Design review of a minibinder against an Actinomycetes HIT family hydrolase

The target was a HIT family hydrolase (diadenosine tetraphosphate hydrolase) from Actinomycetes.

Target sequence: MSESETGRDTEGPGGTNGTESASETLFERIIAREIPADIVYETDTTLAFRDISPQASTHVLVVPKARHRTVADLAAADPGLLAEVVATAAKVAELEGLHDGYRIVFNTGPDAGQTVFHVHAHVLGGEQLGHFGRSSQ

Starting binder sequence: MRIVKFEDGEAILQERNIGNAIVFVFKYNGRLYYILKKDGKYTAYVDYRDKSWSFELDEEQREEYERILDSEIDEEEVVRIVVERLDYVLSQQ

Predicted starting complex, target first:
């Protein structure tokens, strides 16, 4: 492979093509309205918005506005804020009409599918959810 | 639903209209990318090493690509460009 074909090292034609940045988490950008989201509910300390790749009829993410990496970190640092996140999740379930049940899930770490290290609760419902803990459920 | 082709695979774009913006989500190179299309700009976002990284291509910058390529680039190609450029940014970290 020729060096002249690796234009990525030269930032493309005519110099820099595009603007790059690194900042706070993806969810902090949503909280700040830099990235639009379908907001379901908001308090002074929490935000709830729809997952754009839903895994159930209702799939809403609830985040604290203050960044913590995982639910364990949040529980240790600010258990009151964790309670507010759970309360917002319950409010979301009410607003979404999930009277027959819902699931609140916190994924921690890559093996659990956490890809954004800003704690978030998944509110899942609106249909019969599958069992977990057994591979045949 | 549209498919974006990369050298080593394909990804399915999931799209949602939010106000005057369109948001796409897909996986590339083991990561989940979030692409915002608003006001003629395309911005890819990805979380990596406790930050969100972004690469934005506005209309003027896109026209520069088109001039050098001597052809128009369609939306699938714009999405590929911003994702690949952002992936390159991450490789420098």
């Amino acid at each position: 492979m020729s060096e002249s074909e690796t234009g990525r090292d030269t930032e493309g034609p005519g110099g820099t093509n595009g603007t790059e940045s690194a900042s706070e988490t993806l969810f902090e950008r949503i909280i700040a309205r830099e990235i639009p989201a379908d907001i379901v509910y908001e308090t002074d300390t929490t935000l709830a918005f729809r997952d754009i790749s839903p895994q159930a009829s209702t799939h809403v993410l609830v985040v604290p506005k203050a960044r913590h990496r995982t639910v364990a970190d949040l529980a240790a640092a600010d258990p009151g804020l964790l309670a507010e996140v759970v309360a917002t999740a319950a409010k979301v379930a009410e607003l979404e009409g999930l009277h027959d049940g819902y699931r609140i899930v916190f994924n921690t770490g890559p093996d659990a599918g956490q890809t954004v290290f800003h704690v978030h609760a998944h509110v899942l419902g609106g249909e019969q959810l599958g069992h977990f803990g057994r591979s045949s459920q | 639903m549209r498919i974006v082709k990369f050298e080593d695979g394909e990804a399915i774009l999931q799209e949602r209209n939010i106000g005057n913006a369109i948001v796409f989500v897909f996986k590339y190179n083991g990561r989940l990318y979030y692409i915002l299309k608003k006001d003629g700009k395309y911005t890819a976002y990805v979380d990596y090493r406790d930050k969100s990284w972004s690469f934005e291509l506005d209309e003027e910058q896109r026209e520069e690509y088109e001039r050098i390529l001597d052809s128009e680039i369609d939306e699938e190609e714009v999405v590929r460009i911003v994702v690949e450029r952002l992936d390159y940014v991450l490789s420098q970290q």

All structures and binding outcomes here were predicted from models of the binder with its target, and none was measured.

Round 1. The binder received A to G at position 21 and L to F at position 57, and was far inferior by the score to the starting design, the first reference. Binder A21 had only grazed target P36, and binder L57 had grazed target N17 and G18. The variant could not be placed reliably on the target, which such faint contacts do not explain. Both replacements were dropped.

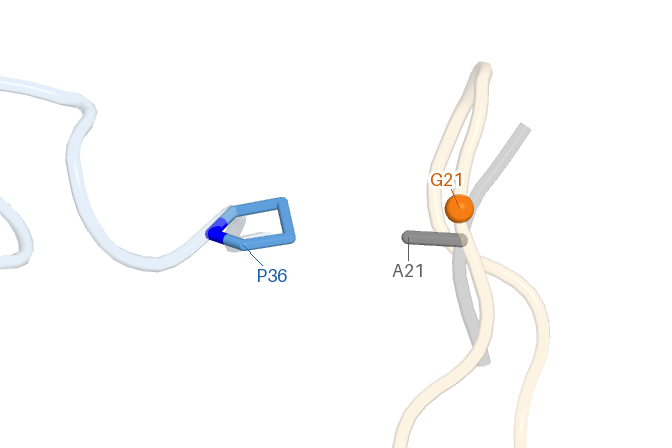
A to G at binder position 21 near target P36, with the variant laid onto the earlier pose; in close-ups the old side chain is gray, the new one orange and target residues blue. Dashes in these pictures mark polar contacts in a single prediction; the text counts only contacts that most of the models share.

Round 2. Replacing V with A at position 23 and S with E at position 52 was predicted to weaken binding greatly. Binder V23 had rested against target P36. Binder S52 had paired its backbone with target S23 and E24, hydrogen bonded to R29 and lain against L26. No dependable binding arrangement emerged for the variant. A long, charged side chain may not fit so closely surrounded a site, though the smaller residue at 23 could also have contributed. The reference stood.

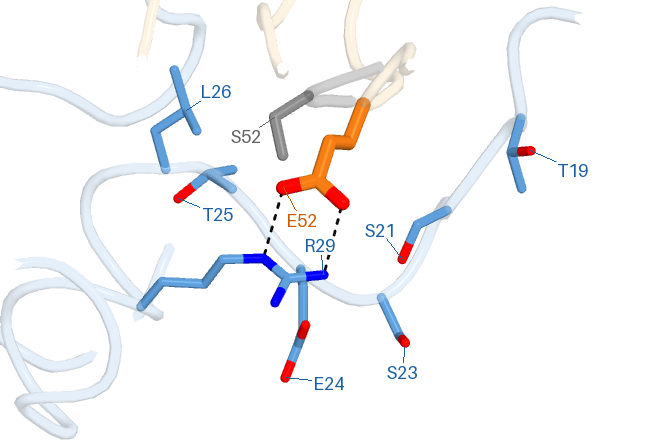
S to E at binder position 52, with target S23, E24, L26 and R29 among the residues drawn.

Round 3. I to V at position 18, together with E to L at position 56, was predicted to be neutral. Binder V18 covered target P36 and A37 as the isoleucine had. Binder L56 lost the backbone pairing with target T19 and only brushed N17, while binder K51 gained a salt bridge to target E20, possibly in compensation. Neither replacement was kept.

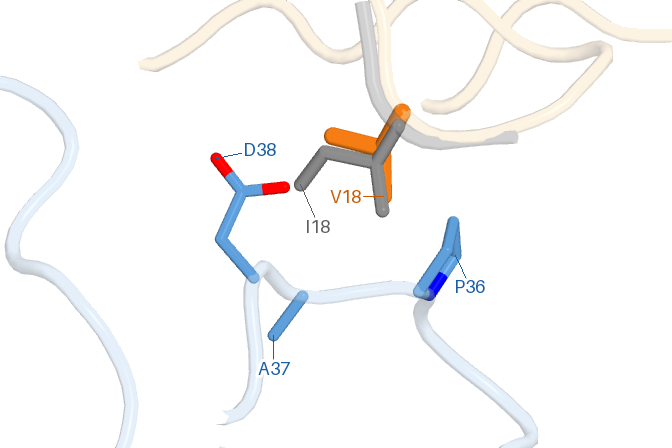
I to V at binder position 18, beside target P36, A37 and D38.

Round 4. With L to V at position 36 and Y to F at position 45, the modelled interaction became much stronger. Binder L36 had contacted target P36, and V36 reached both I35 and P36. On the neighbouring binder strand, the ring at 45 stayed against target R29 and I35 and exchanged L26 for E34. A shorter branched side chain and a ring without a hydroxyl may have fitted this largely nonpolar patch more closely, although their effects could not be separated. This variant became the reference.

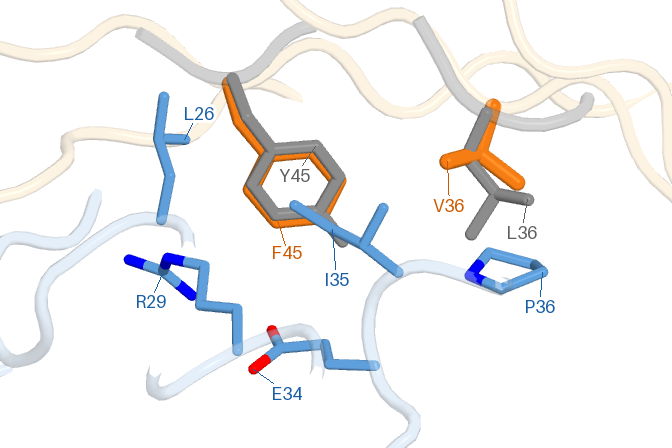
Y to F at binder position 45 and L to V at position 36, with target L26, R29, E34, I35 and P36.

Round 5. Q to E at position 61 and Y to M at position 65 made the binder much less likely to bind, by the model. Both sites lay in the binder's first helix, with Q61 skimming target G15 and N17, and Y65 skimming target P13. Neither new residue held a contact. The binder shifted and lost hydrogen bonds from its D50 to target R67 and from its R85 to target E11, so the cost may have come through repositioning. The pair was discarded.

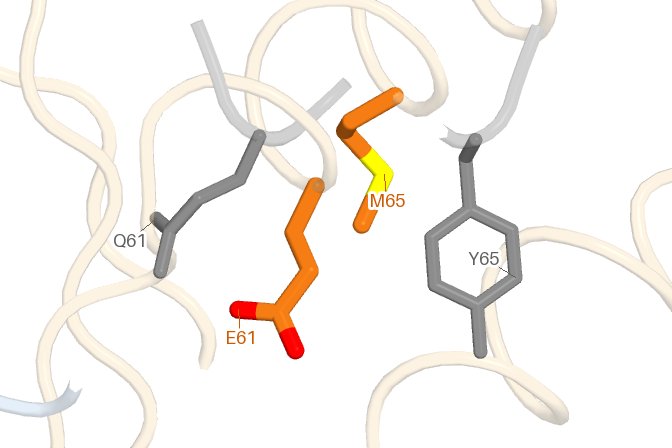
Q to E at binder position 61 and Y to M at position 65, with the old binder laid onto the new pose and no target residue near enough to draw.

Round 6. The replacements V to A at position 25 and D to F at position 47 were predicted to strengthen binding. Binder D47 had lain against target L26 alone, whereas F47 spread across T25, L26, R29 and I35. Binder A25 kept the valine's contact with target I52. The pose moved, and the backbone of binder S52 now paired with target A22. Exchanging a carboxylate for a ring beside nonpolar side chains was the likelier source of the gain, though it was not tested alone. Both replacements entered the reference.

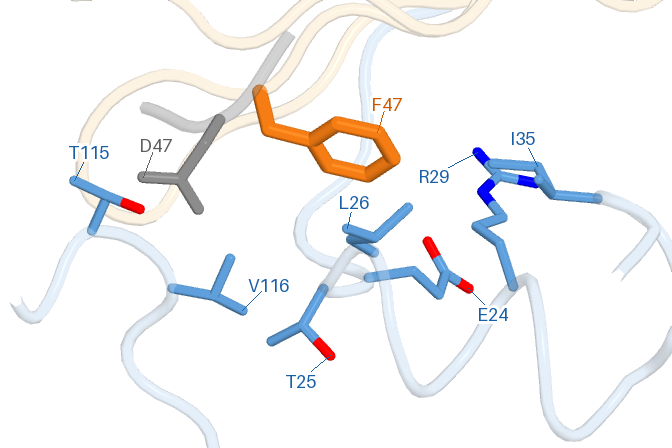
D to F at binder position 47, with target T25, L26, R29 and I35 among the surrounding residues.

Round 7. R to K at position 16 and K to R at position 38 left the modelled interaction essentially unchanged. Binder K16 preserved the salt bridge to target D38 and the contact with I52, giving up the arginine's hydrogen bond to the D51 backbone. Binder R38 came just within reach of target P36, where the lysine had made no lasting contact. Either positive residue seemed adequate at 16, and the reference was retained.

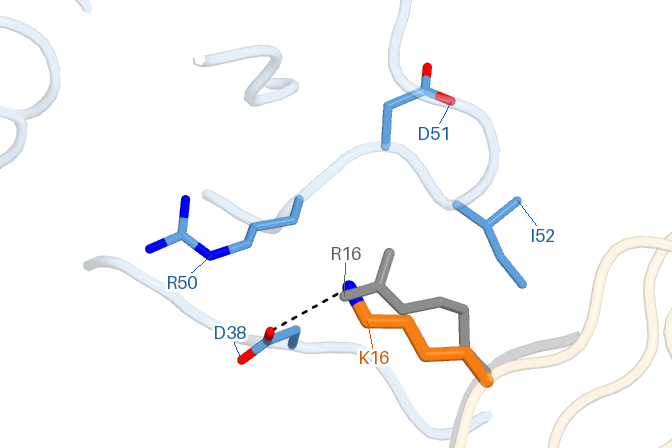
R to K at binder position 16, facing target D38, R50, D51 and I52.

Round 8. D to E at position 50, paired with S to K at position 54, was level with the reference by the score. In a binder loop, the longer E50 added a salt bridge with target R67 to the existing one with R69. Binder K54 kept the backbone pairing with target E20 but brought a positive charge close to R29. Attraction and repulsion may have cancelled, or both may have mattered little. Neither replacement was carried forward.

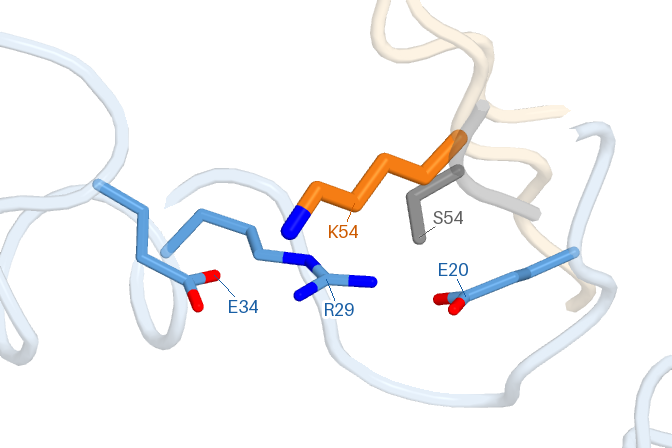
S to K at binder position 54, near target E20, R29 and E34.

Round 9. L to Q at position 32 and E to P at position 56 were together predicted to be deleterious. Binder L32 had lightly touched target L26 and V116, and the polar Q32 engaged neither. Binder P56 skimmed target G18, where the glutamate had held no contact. Proline lacks a backbone hydrogen bond donor and may have disturbed the binder's sixth strand, so either replacement could have been responsible. The reference stayed.

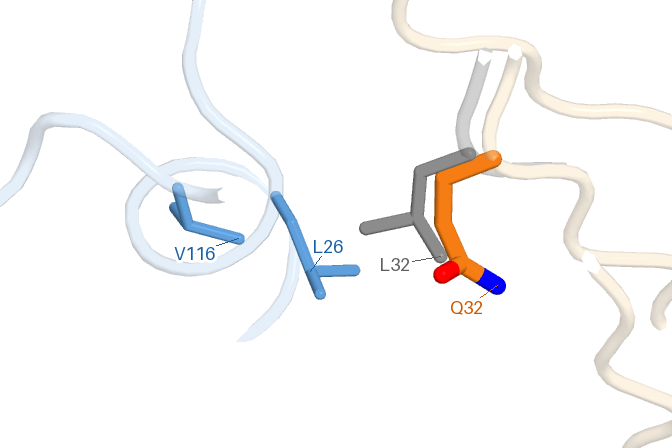
L to Q at binder position 32, with target L26 and V116.

Round 10. Combining A to D at position 21 with L to Q at position 32 gave a design that was inferior by the score. Binder D21 made fuller contact with target P36 than the alanine had, but set a charge against a nonpolar ring. Binder Q32 again sat clear of the target, and binder V23 and Y34 lost touch with target I52. Two setbacks with Q32 suggested that leucine was useful there, without proving it. The variant was set aside.

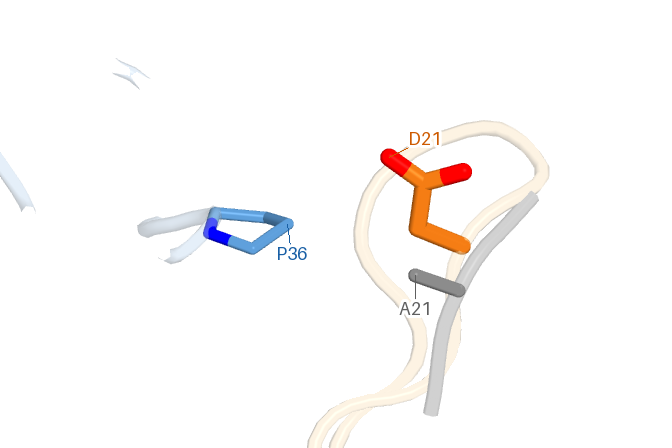
A to D at binder position 21, next to target P36.

Round 11. After F to L at position 47 and E to D at position 84, the modelled interaction was much weaker. Binder L47 retained target L26 and reached V116, but no longer covered T25, R29 or I35. Binder S52 also lost its hydrogen bonds to target A22. Position 84 made no persistent contact with either residue, which pointed to the missing ring and suggested that hydrophobicity alone was insufficient at 47. The reference was unchanged.

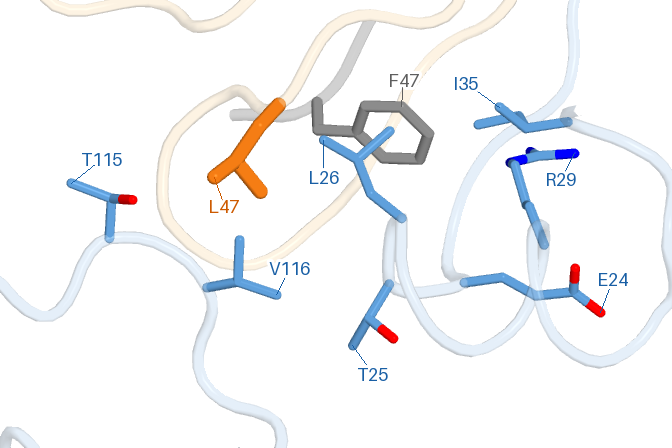
F to L at binder position 47, with target T25, L26, R29, I35 and V116 among the residues shown.

Round 12. A variant with F to W at position 45 and Y to K at position 65 was less likely to bind, by the model. Binder W45 met target R29, E34 and I35 as the phenylalanine had, but the pose shifted and binder V36 lost target I35. Binder K65 gave up the tyrosine's contact with target P13. The larger ring may have crowded the patch, while the loss of Y65, shared with round 5, was another plausible cause. Both replacements were rejected.

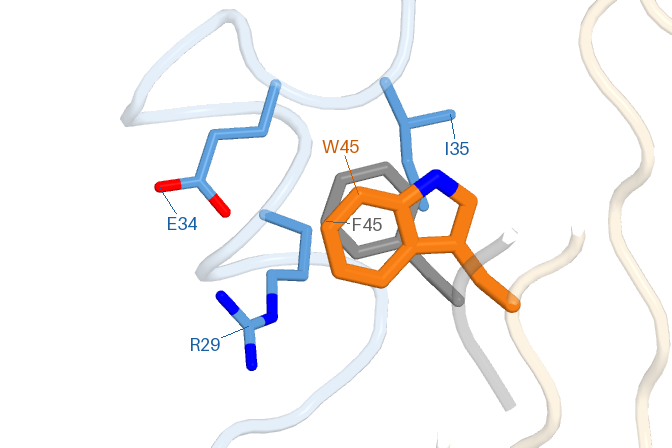
F to W at binder position 45, against target R29, E34 and I35.

Round 13. S to T at position 54 with E to D at position 64 was predicted to weaken binding. Binder T54 hydrogen bonded to target R29, and its backbone paired with G18 and T19 instead of E20. The pairing of binder S52 likewise slid from target A22 to S21. The shorter binder D64 lost the glutamate's contact with target P13. Either the altered strand alignment or that lost contact could have accounted for the decline, and the reference remained.

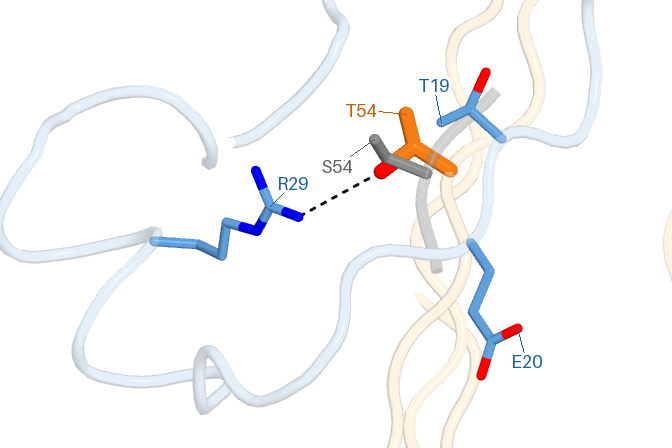
S to T at binder position 54, with target T19, E20 and R29.

Round 14. Replacing S with T at position 52 and E with D at position 64 was predicted to be strongly deleterious. Binder S52 had hydrogen bonded to the backbone of target A22 and E24, whereas T52 merely brushed E24 and R29. Binder D64 again missed target P13. The pose moved, and binder S54 came unpaired from target E20. Since round 13 also contained D64 and suffered less, the threonine probably added to the damage, consistent with round 2 and with little spare room at 52. Neither replacement was adopted.

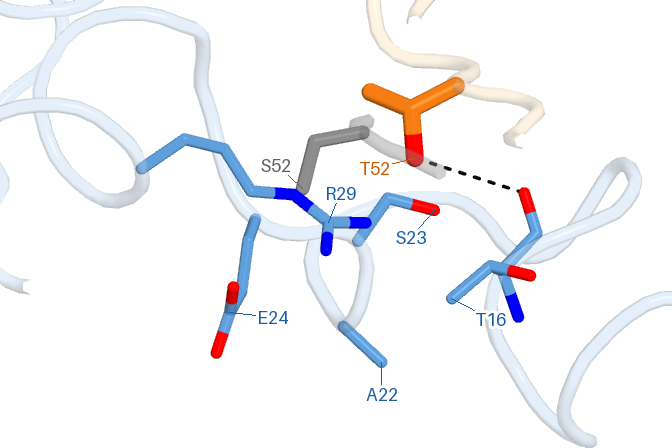
S to T at binder position 52, with target A22, S23, E24 and R29 among the residues drawn.

Round 15. Predicted binding held about steady with S to V at position 54 and Y to L at position 88. Binder V54 lost the backbone pairing with target E20 and made only glancing contact with G18, T19 and R29. In the binder's second helix, L88 gave up the tyrosine's contact with target T16. These contacts appeared dispensable, and the tolerance of valine argued against branching at 54 as the problem in round 13. The reference was kept.

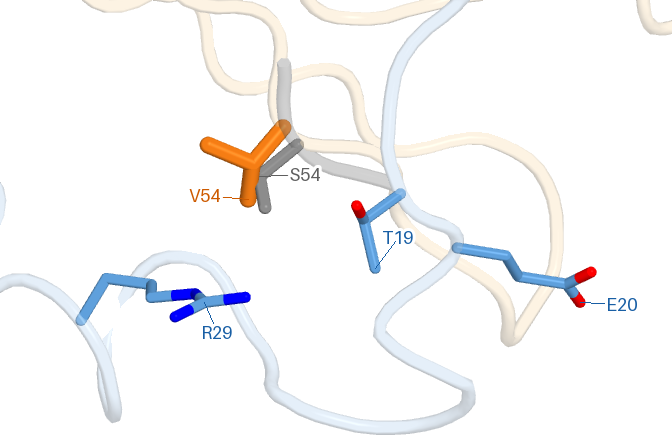
S to V at binder position 54, alongside target T19, E20 and R29.

Round 16. The modelled interaction weakened with F to T at position 47 and Q to L at position 61. Of the target residues the ring had covered, binder T47 reached only L26, and binder F45 lost target E34. Binder L61 settled against target P13, which the glutamine had only skimmed. That added contact may have softened the loss of the ring, but the pair was not retained.

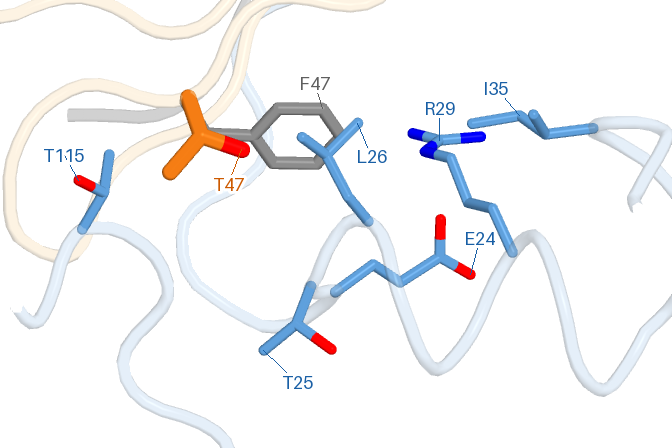
F to T at binder position 47, with target T25, L26, R29 and I35 among its neighbours.

Round 17. R to K at position 16 and Q to E at position 61 proved neutral in the prediction. Binder K16 again held target D38 and I52, while binder E61 lost the glutamine's faint contact with target P13 and G14. The tolerance of E61 made Y to M at position 65 the likelier cause of the decline in round 5, although the reference had changed since then. Neither replacement was taken up.

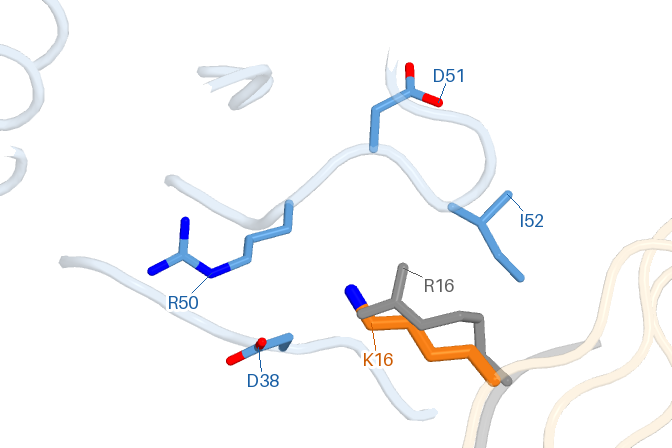
R to K at binder position 16, with target D38, R50, D51 and I52 drawn.

Round 18. With F to Y at position 47 and K to L at position 51, the design was far inferior by the score. Binder Y47 stayed against target T25 and L26 and hydrogen bonded to R29, but lost I35. Binder position 51 only grazed target A22 with either residue. The pose shifted, breaking the backbone pairings of binder S52 and S54 with target A22 and E20. The added hydroxyl may have pulled the ring out of its nonpolar seat, though a contribution from L51 could not be excluded. The reference stood.

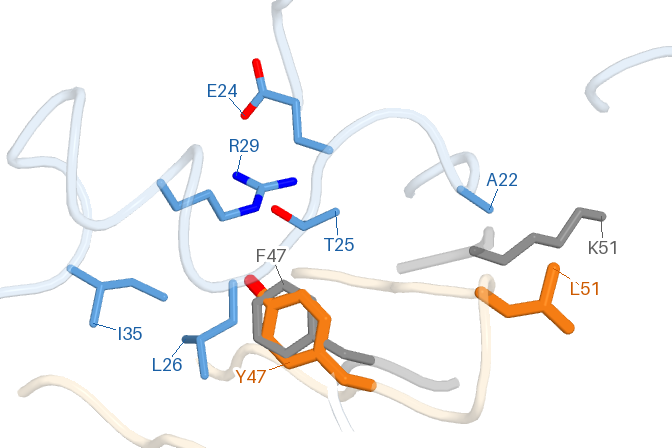
F to Y at binder position 47 and K to L at position 51, with the old binder laid onto the new pose and target A22, L26, R29 and I35 among the residues drawn.

The best design was the reference established in round 6. It carried V to A at position 25, L to V at position 36, Y to F at position 45 and D to F at position 47. It was far superior to the start by the score, and its interface was modelled with confidence.

Final binder sequence: MRIVKFEDGEAILQERNIGNAIVFAFKYNGRLYYIVKKDGKYTAFVFYRDKSWSFELDEEQREEYERILDSEIDEEEVVRIVVERLDYVLSQQ

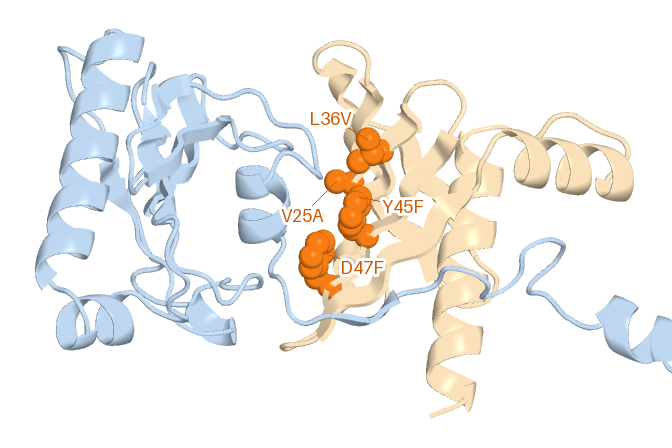
The whole final complex, with the target pale blue, the binder pale orange and side chains that differ from the start as orange spheres.

The predictions favored a close nonpolar fit over target L26, I35, P36 and the adjoining R29, supplied by binder F45, F47 and V36, with I18, V23, A25 and Y34 extending the cover across target P36 and I52. Phenylalanine was preferred at both 45 and 47, as variants with tyrosine or tryptophan at 45, or with aspartate, leucine, threonine or tyrosine at 47, all fared worse. Along the binder's sixth strand, the models favored a small serine at 52 bonding to the target backbone, while 54 tolerated lysine or valine.

At the edges, they supported arginine or lysine at binder 16 opposite target D38, and an acidic residue at binder 50 opposite target R69. They also leaned toward keeping binder L32 near target L26, and binder E64 and Y65 against target P13. Because replacements always came in pairs, each of these preferences remained an inference. The changes the predictions most consistently argued against were enlarging binder position 52, removing Y65, and putting polar groups on the side chains facing the target's nonpolar patch.